# Recognizing a helix-and-loop surface on a bacterial acylphosphatase

A surface that mixes greasy side chains, positive charges and exposed backbone poses a problem of chemical matching. A binder must cover the nonpolar parts while compensating the polar groups for the water they lose. This site on a bacterial acylphosphatase presents all three features across helices and neighboring loops, and the binder is a nanobody.

Target sequence: MERLAVRFTGLVQGVGFRMTAQAVAKDLRLTGWVRNEADGSVLMHVQGPPEVLARCLEQIPRKTFGRVDNAQSSPLPVERDETGFEIRH

Starting nanobody: QVQLVESGGGLVRTGGSLRLSCAASGSNIRILGAKWYRQAPGLQREWIATIKLDGSTYYASSVEGRFTGSRENEETVYLYLNNLEPEDTAVYYCEVFVSRTSRSYWGQGTQVTVSS

All structures and binding effects described here are computed, and none is measured. Residues are numbered sequentially along each chain, not by an antibody scheme. Each design makes one substitution in the best nanobody so far, the working design, and is compared with it.

## Design 1: p.Tyr58Glu

Swap in p.Tyr58Glu and the nanobody is predicted to become a stronger binder. In CDR2, the binder's Tyr58 rests against the target's Arg62. Glutamate keeps that contact and adds a salt bridge, so pairing with the exposed positive charge is the likely source of the gain. The substitution enters the working design.

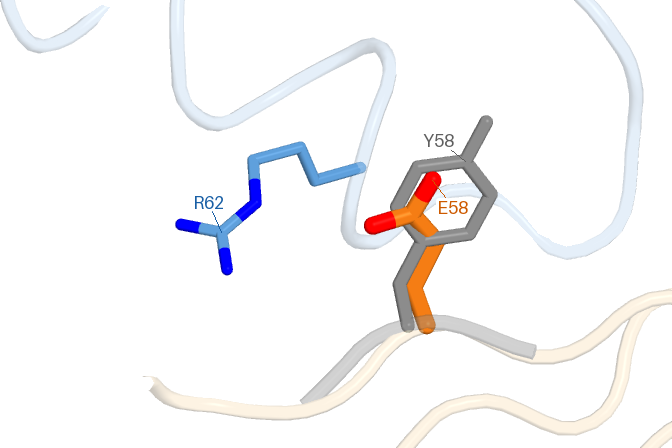
The p.Tyr58Glu substitution beside the target's Arg62, with the old side chain gray, the new one orange and target residues blue. Only one of the repeated predictions is pictured each time, with dashes for its possible hydrogen bonds; some don't hold up in repeat predictions, and the text doesn't count them.

## Design 2: p.Lys52Glu

Following p.Lys52Glu, predicted binding is sharply reduced. The binder's Lys52, in CDR2, hydrogen-bonds to the backbone of the target's Pro61, Thr64 and Gly66 and lies against Phe65. Its ammonium group suits a cluster of carbonyl oxygens, to which a carboxylate cannot donate. That mismatch may explain why the variant cannot be placed reliably on the target. Lys52 stays.

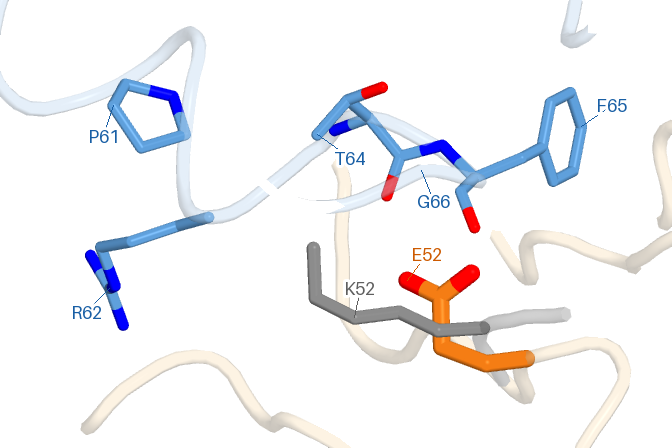
The p.Lys52Glu variant laid onto the earlier pose, with the target's Pro61, Thr64, Phe65 and Gly66.

## Design 3: p.Ser104Leu

If we introduce p.Ser104Leu, we expect looser binding. The binder's Ser104, in CDR3, only grazes the target's Met19 in this comparison, whereas leucine meets both Met19 and Phe65. The added nonpolar contact looks favorable and does not explain the decline. Serine remains.

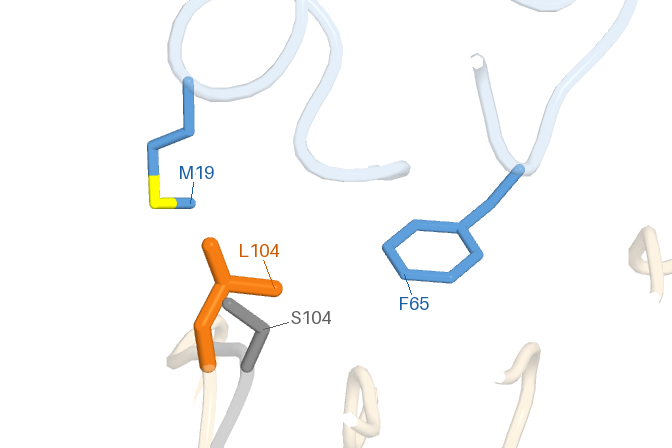
The p.Ser104Leu substitution near the target's Met19 and Phe65.

## Design 4: p.Phe97Leu

Assuming the binder acquires p.Phe97Leu, the modelled complex is more stable. Both side chains at this CDR3 position lie against the target's Val15 and Phe65, and the binder's Leu53 actually loses its contact with Val15. The contacts offer no clear reason for the gain, though a smaller aliphatic group may fit this patch more easily than a ring. Leu97 joins Glu58 in the working design.

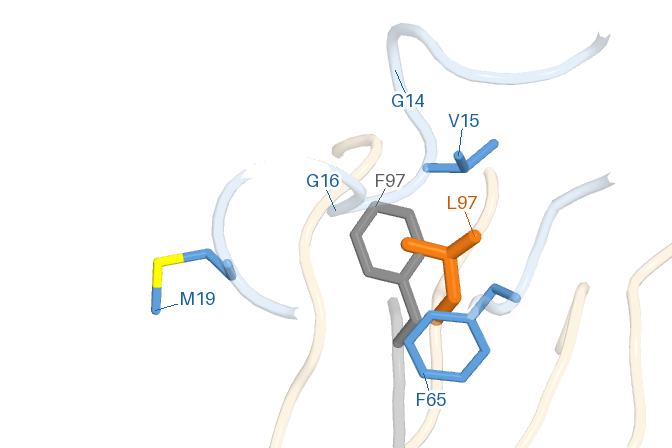
The p.Phe97Leu substitution among the target's Gly14, Val15, Gly16, Met19 and Phe65.

## Design 5: p.Lys35Leu

Following p.Lys35Leu, the complex shows severely impaired binding in the prediction. The binder's Lys35, in CDR1, hydrogen-bonds to the target's Thr20 and the backbone of Lys63 while touching Phe65. Leucine contacts Lys63 and Phe65 but makes no hydrogen bonds, and the binder's Thr50 shifts its bond from the target's Lys63 backbone to that of Arg62. Nonpolar contact apparently cannot replace the polar tip, and Lys35 is retained.

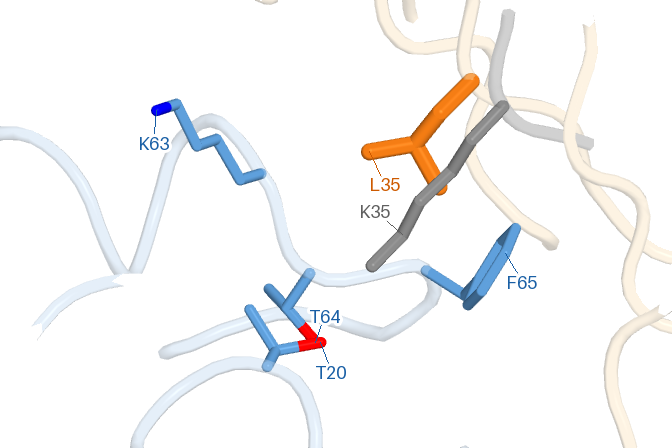
The p.Lys35Leu substitution with the target's Thr20, Lys63, Thr64 and Phe65.

## Design 6: p.Lys52Trp

Swap in p.Lys52Trp and the nanobody ends up a much weaker binder by prediction, with no dependable bound arrangement. A rigid indole is unlikely to reproduce lysine's bonds to the backbone of the target's Pro61, Thr64 and Gly66. Taken with the glutamate result, this suggests a need for a slender, positively charged donor. The working design keeps Lys52.

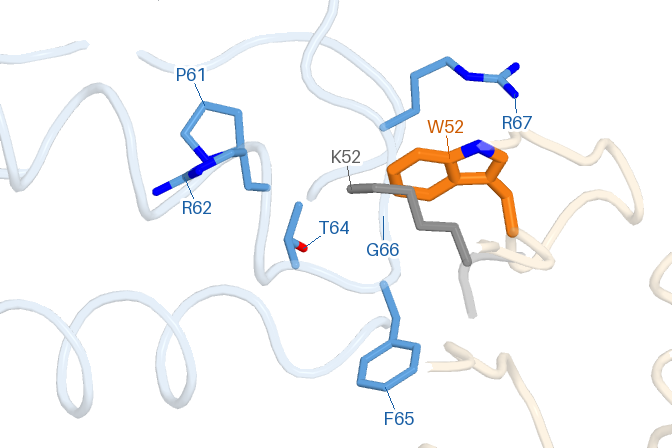
The p.Lys52Trp substitution beside the target's segment from Pro61 to Arg67.

## Design 7: p.Ser104Pro

Following p.Ser104Pro, computed binding is enhanced. In the current working design, the binder's Ser104 touches the target's Phe65, and proline reaches Met19 as well. Further along CDR3, the binder's Arg100 gains hydrogen bonds to the backbone of the target's Gln13 and Gly14, plus contact with Val15.

Leucine also reaches Met19 and Phe65 without benefit, so that contact alone is a poor explanation. More plausibly, proline's ring restricts the backbone and favors a loop shape that presents Arg100. Pro104 is carried forward.

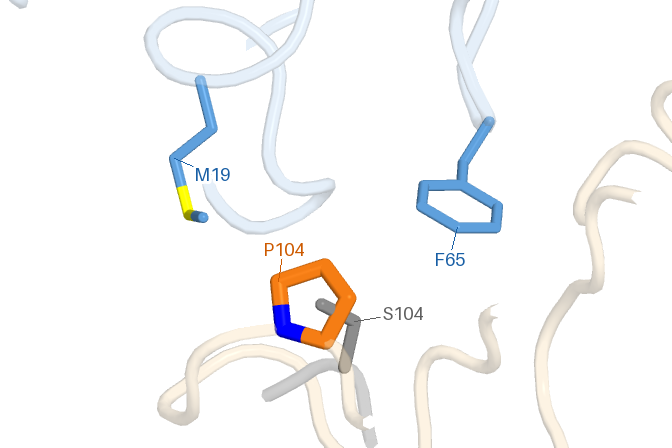
The p.Ser104Pro substitution next to the target's Met19 and Phe65.

## Design 8: p.Lys35Phe

If we introduce p.Lys35Phe, we see far looser predicted binding, and the position of the nanobody becomes uncertain. A ring might seem a natural partner for the target's Phe65, but like leucine it cannot supply lysine's hydrogen bonds to the target's Thr20 and Lys63 backbone. That shared deficit probably underlies both results. Lys35 is kept.

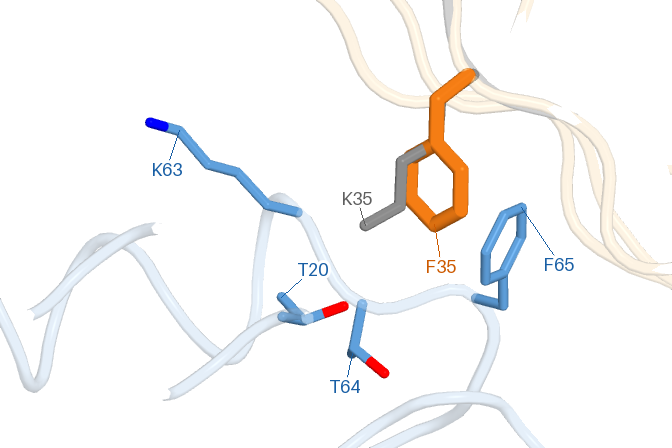
The p.Lys35Phe variant superimposed on the earlier pose, with the target's Thr20, Lys63, Thr64 and Phe65.

## Design 9: p.Arg100Pro

Assuming the binder acquires p.Arg100Pro, the complex is expected to be less stable. The binder's Arg100 bonds to the backbone of the target's Gln13 and Gly14 and lies along Gly14 and Val15. Proline makes no persistent contact with the target, presumably because it has neither the reach nor the donor groups. Arginine stays.

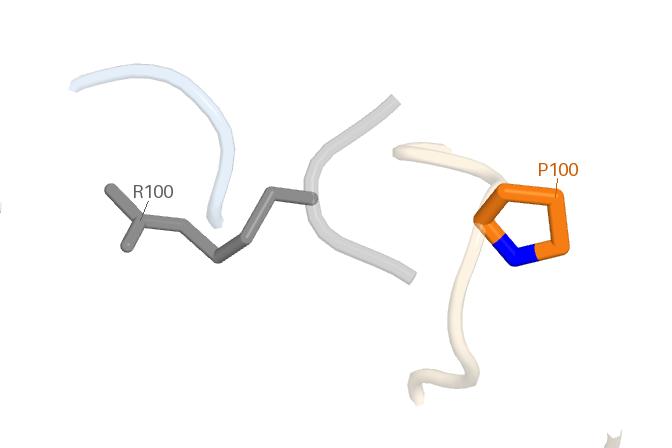
The p.Arg100Pro substitution, with the old binder laid onto the new pose and no target residue close enough to draw.

## Design 10: p.Pro104Ile

Following p.Pro104Ile, the modelled complex shows impaired binding. Isoleucine touches the target's Met19 and Phe65 as proline does, but the binder's Arg100 loses its hold on the target's Gln13, Gly14 and Val15. This supports the inference that proline acts through the shape of CDR3. Pro104 remains.

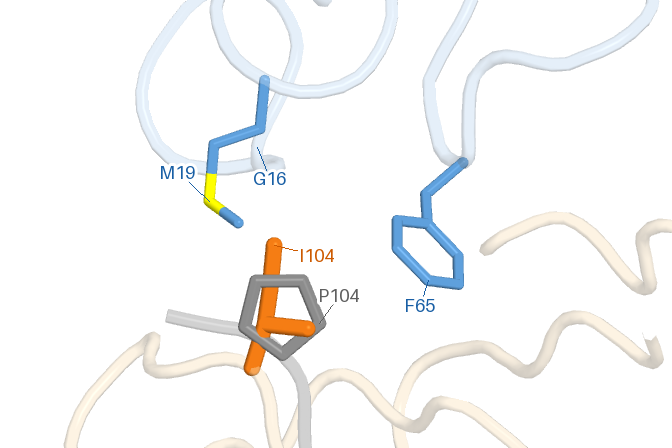
The p.Pro104Ile substitution with the target's Gly16, Met19 and Phe65.

## Design 11: p.Leu53Asp

Swap in p.Leu53Asp and the predicted result is a far weaker binder. The binder's Leu53, in CDR2, now sits against the target's Leu11 and Phe65 and shares a backbone-to-backbone hydrogen bond with Phe65. Aspartate merely brushes Phe65. Other links go too: binder Thr50's side-chain contact with target Lys63, binder Lys52's contact with target Phe65, and binder Arg100's bond to target Gln13. A short, charged group seems ill suited to this greasy patch, and the substitution is dropped.

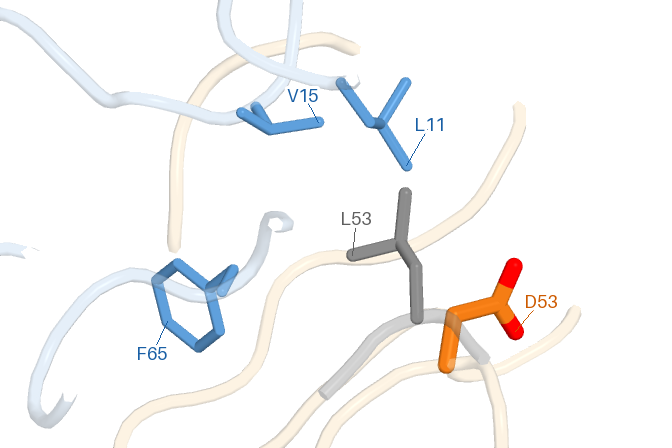
The p.Leu53Asp substitution near the target's Leu11, Val15 and Phe65.

## Design 12: p.Ala34Tyr

Following p.Ala34Tyr, predicted binding is reduced. The binder's Ala34, in CDR1, makes only glancing contact with the target's Phe65, and tyrosine does no more. Meanwhile the binder's Arg100 disengages from the target's Gln13, Gly14 and Val15. The added bulk may disturb CDR3 indirectly, although the contacts do not show how. Ala34 is retained.

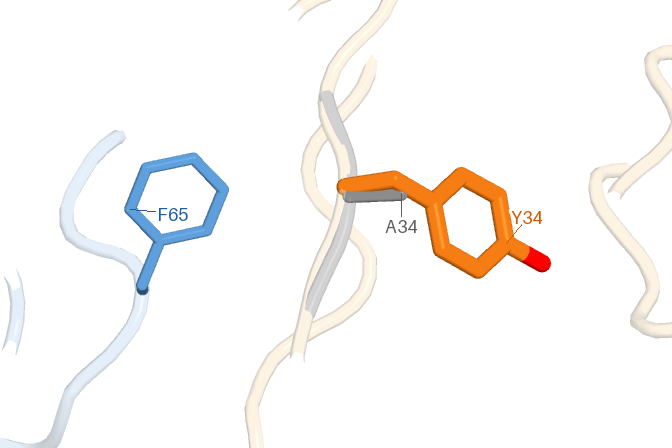
The p.Ala34Tyr substitution beside the target's Phe65.

## Design 13: p.Pro104Trp

If we introduce p.Pro104Trp, we expect much looser binding. Proline lies against the target's Met19 and Phe65, whereas the tryptophan variant yields no trustworthy model of the complex. Like leucine and isoleucine, tryptophan lacks proline's backbone restraint, and its size may add crowding. The working design is unchanged.

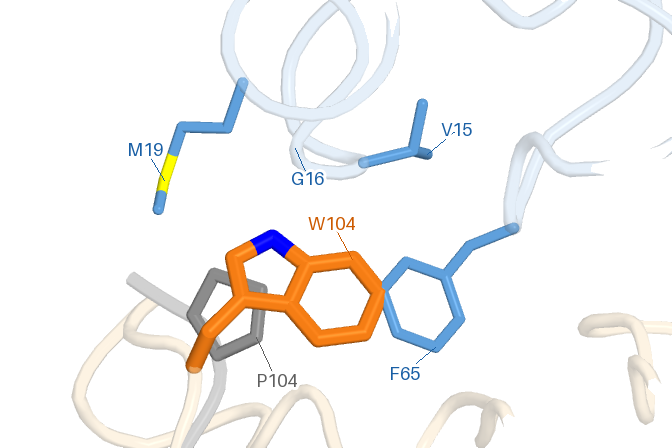
The p.Pro104Trp variant laid onto the earlier pose, with the target's Val15, Gly16, Met19 and Phe65.

## Design 14: p.Arg100Leu

Assuming the binder acquires p.Arg100Leu, the computed complex is much less stable. Leucine still touches the target's Gly14 but gives up arginine's contact with Val15 and its bonds to the Gln13 and Gly14 backbone. Losing those bonds probably costs both replacements at this position, but the contacts do not explain why leucine fares worse than proline. Arg100 stays.

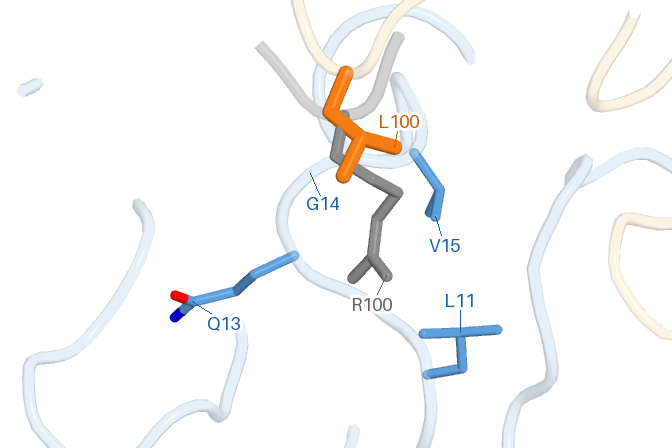
The p.Arg100Leu substitution with the target's Leu11, Gln13, Gly14 and Val15.

## Design 15: p.Thr50Leu

Following p.Thr50Leu, the complex shows greatly impaired predicted binding. The binder's Thr50, in CDR2, rests against the target's Lys63 and hydrogen-bonds to its backbone. Leucine touches Lys63 and Phe65 but has no hydroxyl. The binder's Lys52 also loses its bonds to the target's Thr64 and Gly66, and the binder's Glu58 no longer nestles against the target's Arg62. A larger nonpolar group appears to unseat its neighbors, so threonine is kept.

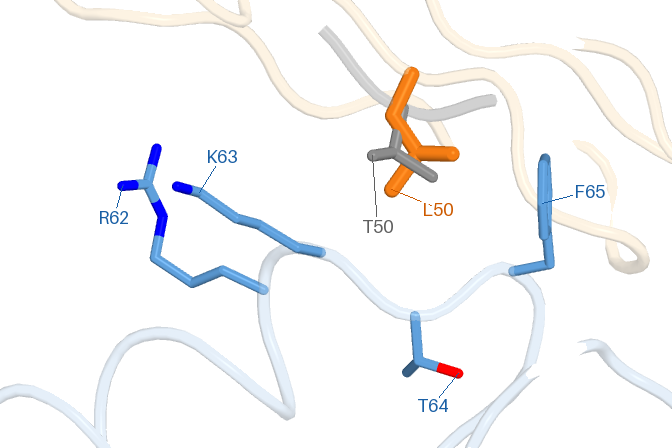
The p.Thr50Leu substitution beside the target's Arg62, Lys63, Thr64 and Phe65.

## Design 16: p.Leu53Phe

Swap in p.Leu53Phe and the nanobody is modelled as a much weaker binder. Phenylalanine keeps leucine's contacts with the target's Leu11 and Phe65, preserves the backbone bond and adds Val15. However, the binder's Thr50 no longer rests against the target's Lys63, and the binder's Arg100 loses its bonds to the target's Gln13 and Gly14. Together with aspartate, this suggests that the position needs nonpolar character at the right size. Leu53 remains.

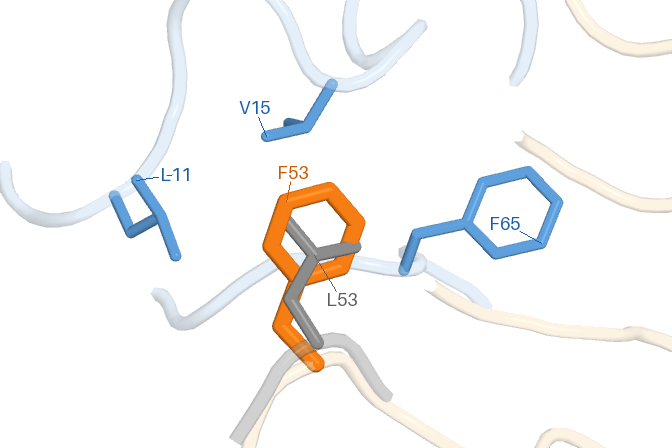
The p.Leu53Phe substitution among the target's Leu11, Val15 and Phe65.

## Design 17: p.Ser99Leu

Following p.Ser99Leu, computed binding is strongly reduced. The binder's Ser99, in CDR3, only skims the target's Gly14, and leucine finds no lasting partner. The adjacent Arg100 loses its bonds to the target's Gln13 and Gly14 and its contact with Val15. Serine may matter by allowing the loop to position that arginine, and it is retained.

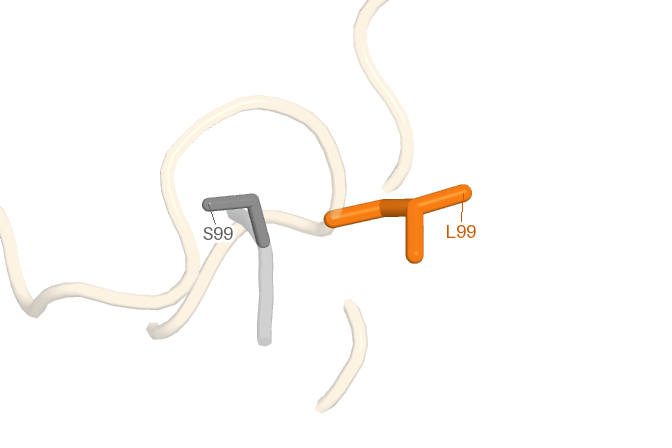
The p.Ser99Leu substitution, with no target residue near enough to draw.

## Design 18: p.Thr50Trp

If we introduce p.Thr50Trp, the prediction is far looser binding, without a well-defined placement on the target. As with leucine, a larger side chain replaces the hydroxyl that bonds to the target's Lys63 backbone. Both results point to a confined spot suited to a small polar residue. Thr50 stays.

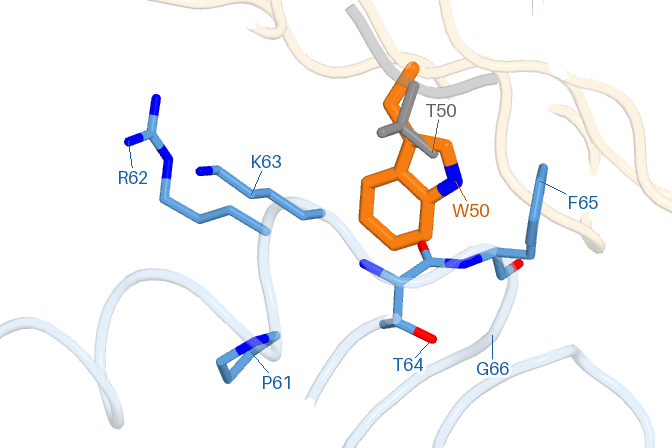
The p.Thr50Trp variant superimposed on the earlier pose, beside the target's segment from Pro61 to Gly66.

## Design 19: p.Leu97Tyr

Assuming the binder acquires p.Leu97Tyr, the complex is predicted to be far less stable. Tyrosine keeps leucine's contacts with the target's Val15 and Phe65 and adds a hydrogen bond to the Gly14 backbone. Yet the binder's Leu53, Glu95 and Arg100 lose their links to the target's Leu11, Phe65 and Gln13, respectively. Leucine outperforms both aromatic residues here, suggesting that a ring crowds the surrounding contacts. Leu97 is kept.

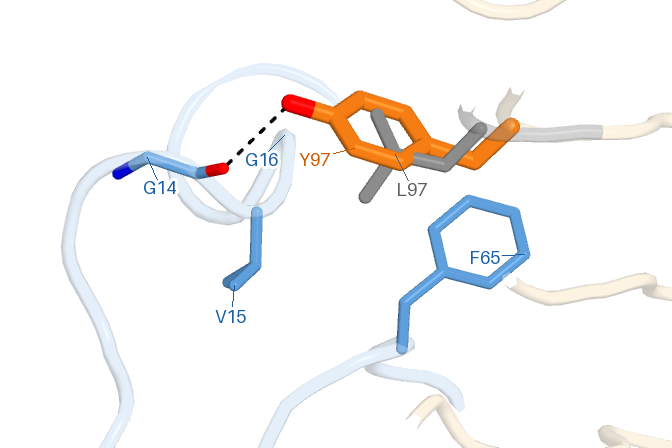
The p.Leu97Tyr substitution with the target's Gly14, Val15, Gly16 and Phe65.

## The resulting nanobody

The best overall is design 7, which combines p.Tyr58Glu, p.Phe97Leu and p.Ser104Pro. It is predicted to bind far better than the starting nanobody, and its interface is modelled with confidence.

Final sequence: QVQLVESGGGLVRTGGSLRLSCAASGSNIRILGAKWYRQAPGLQREWIATIKLDGSTEYASSVEGRFTGSRENEETVYLYLNNLEPEDTAVYYCEVLVSRTSRPYWGQGTQVTVSS

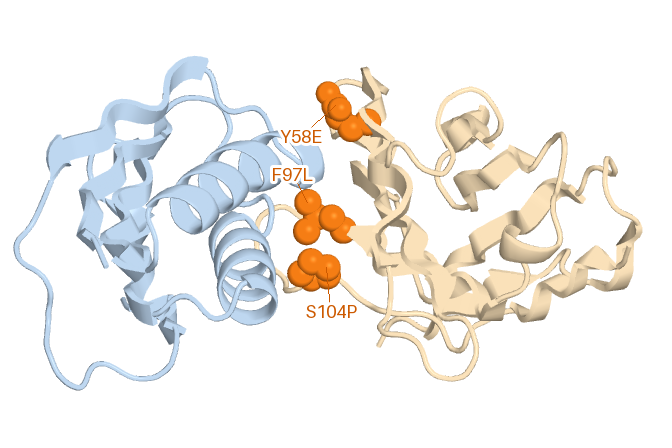
The whole final complex, with the target pale blue, the binder pale orange and the side chains that differ from the start as orange spheres.

## What this target wants from a binder

The predictions favor a close-fitting nonpolar surround for the target's Phe65 and nearby Leu11, Val15 and Met19. Leucine suits binder positions 53 and 97. Proline suits position 104, apparently by shaping CDR3 as well as touching the target.

Around this patch, they favor hydrogen-bond donors aimed largely at the target's backbone. The binder's Lys35 serves the target's Thr20 and Lys63, its Thr50 serves Lys63, its Lys52 serves Pro61, Thr64 and Gly66, and its Arg100 serves Gln13 and Gly14. An acid at binder position 58 complements the target's Arg62. The binder's Trp47, Tyr59, Glu95 and Arg103 also make contacts, but their preferences are untested.

The predictions disfavor trading those donors for nonpolar groups, placing an acid at binder position 52 or 53, putting an aromatic ring at 53 or 97, and adding bulk at 34, 50, 99 or 104. A new contact is worth having only if the surrounding network, especially that of the binder's Arg100, can accommodate it.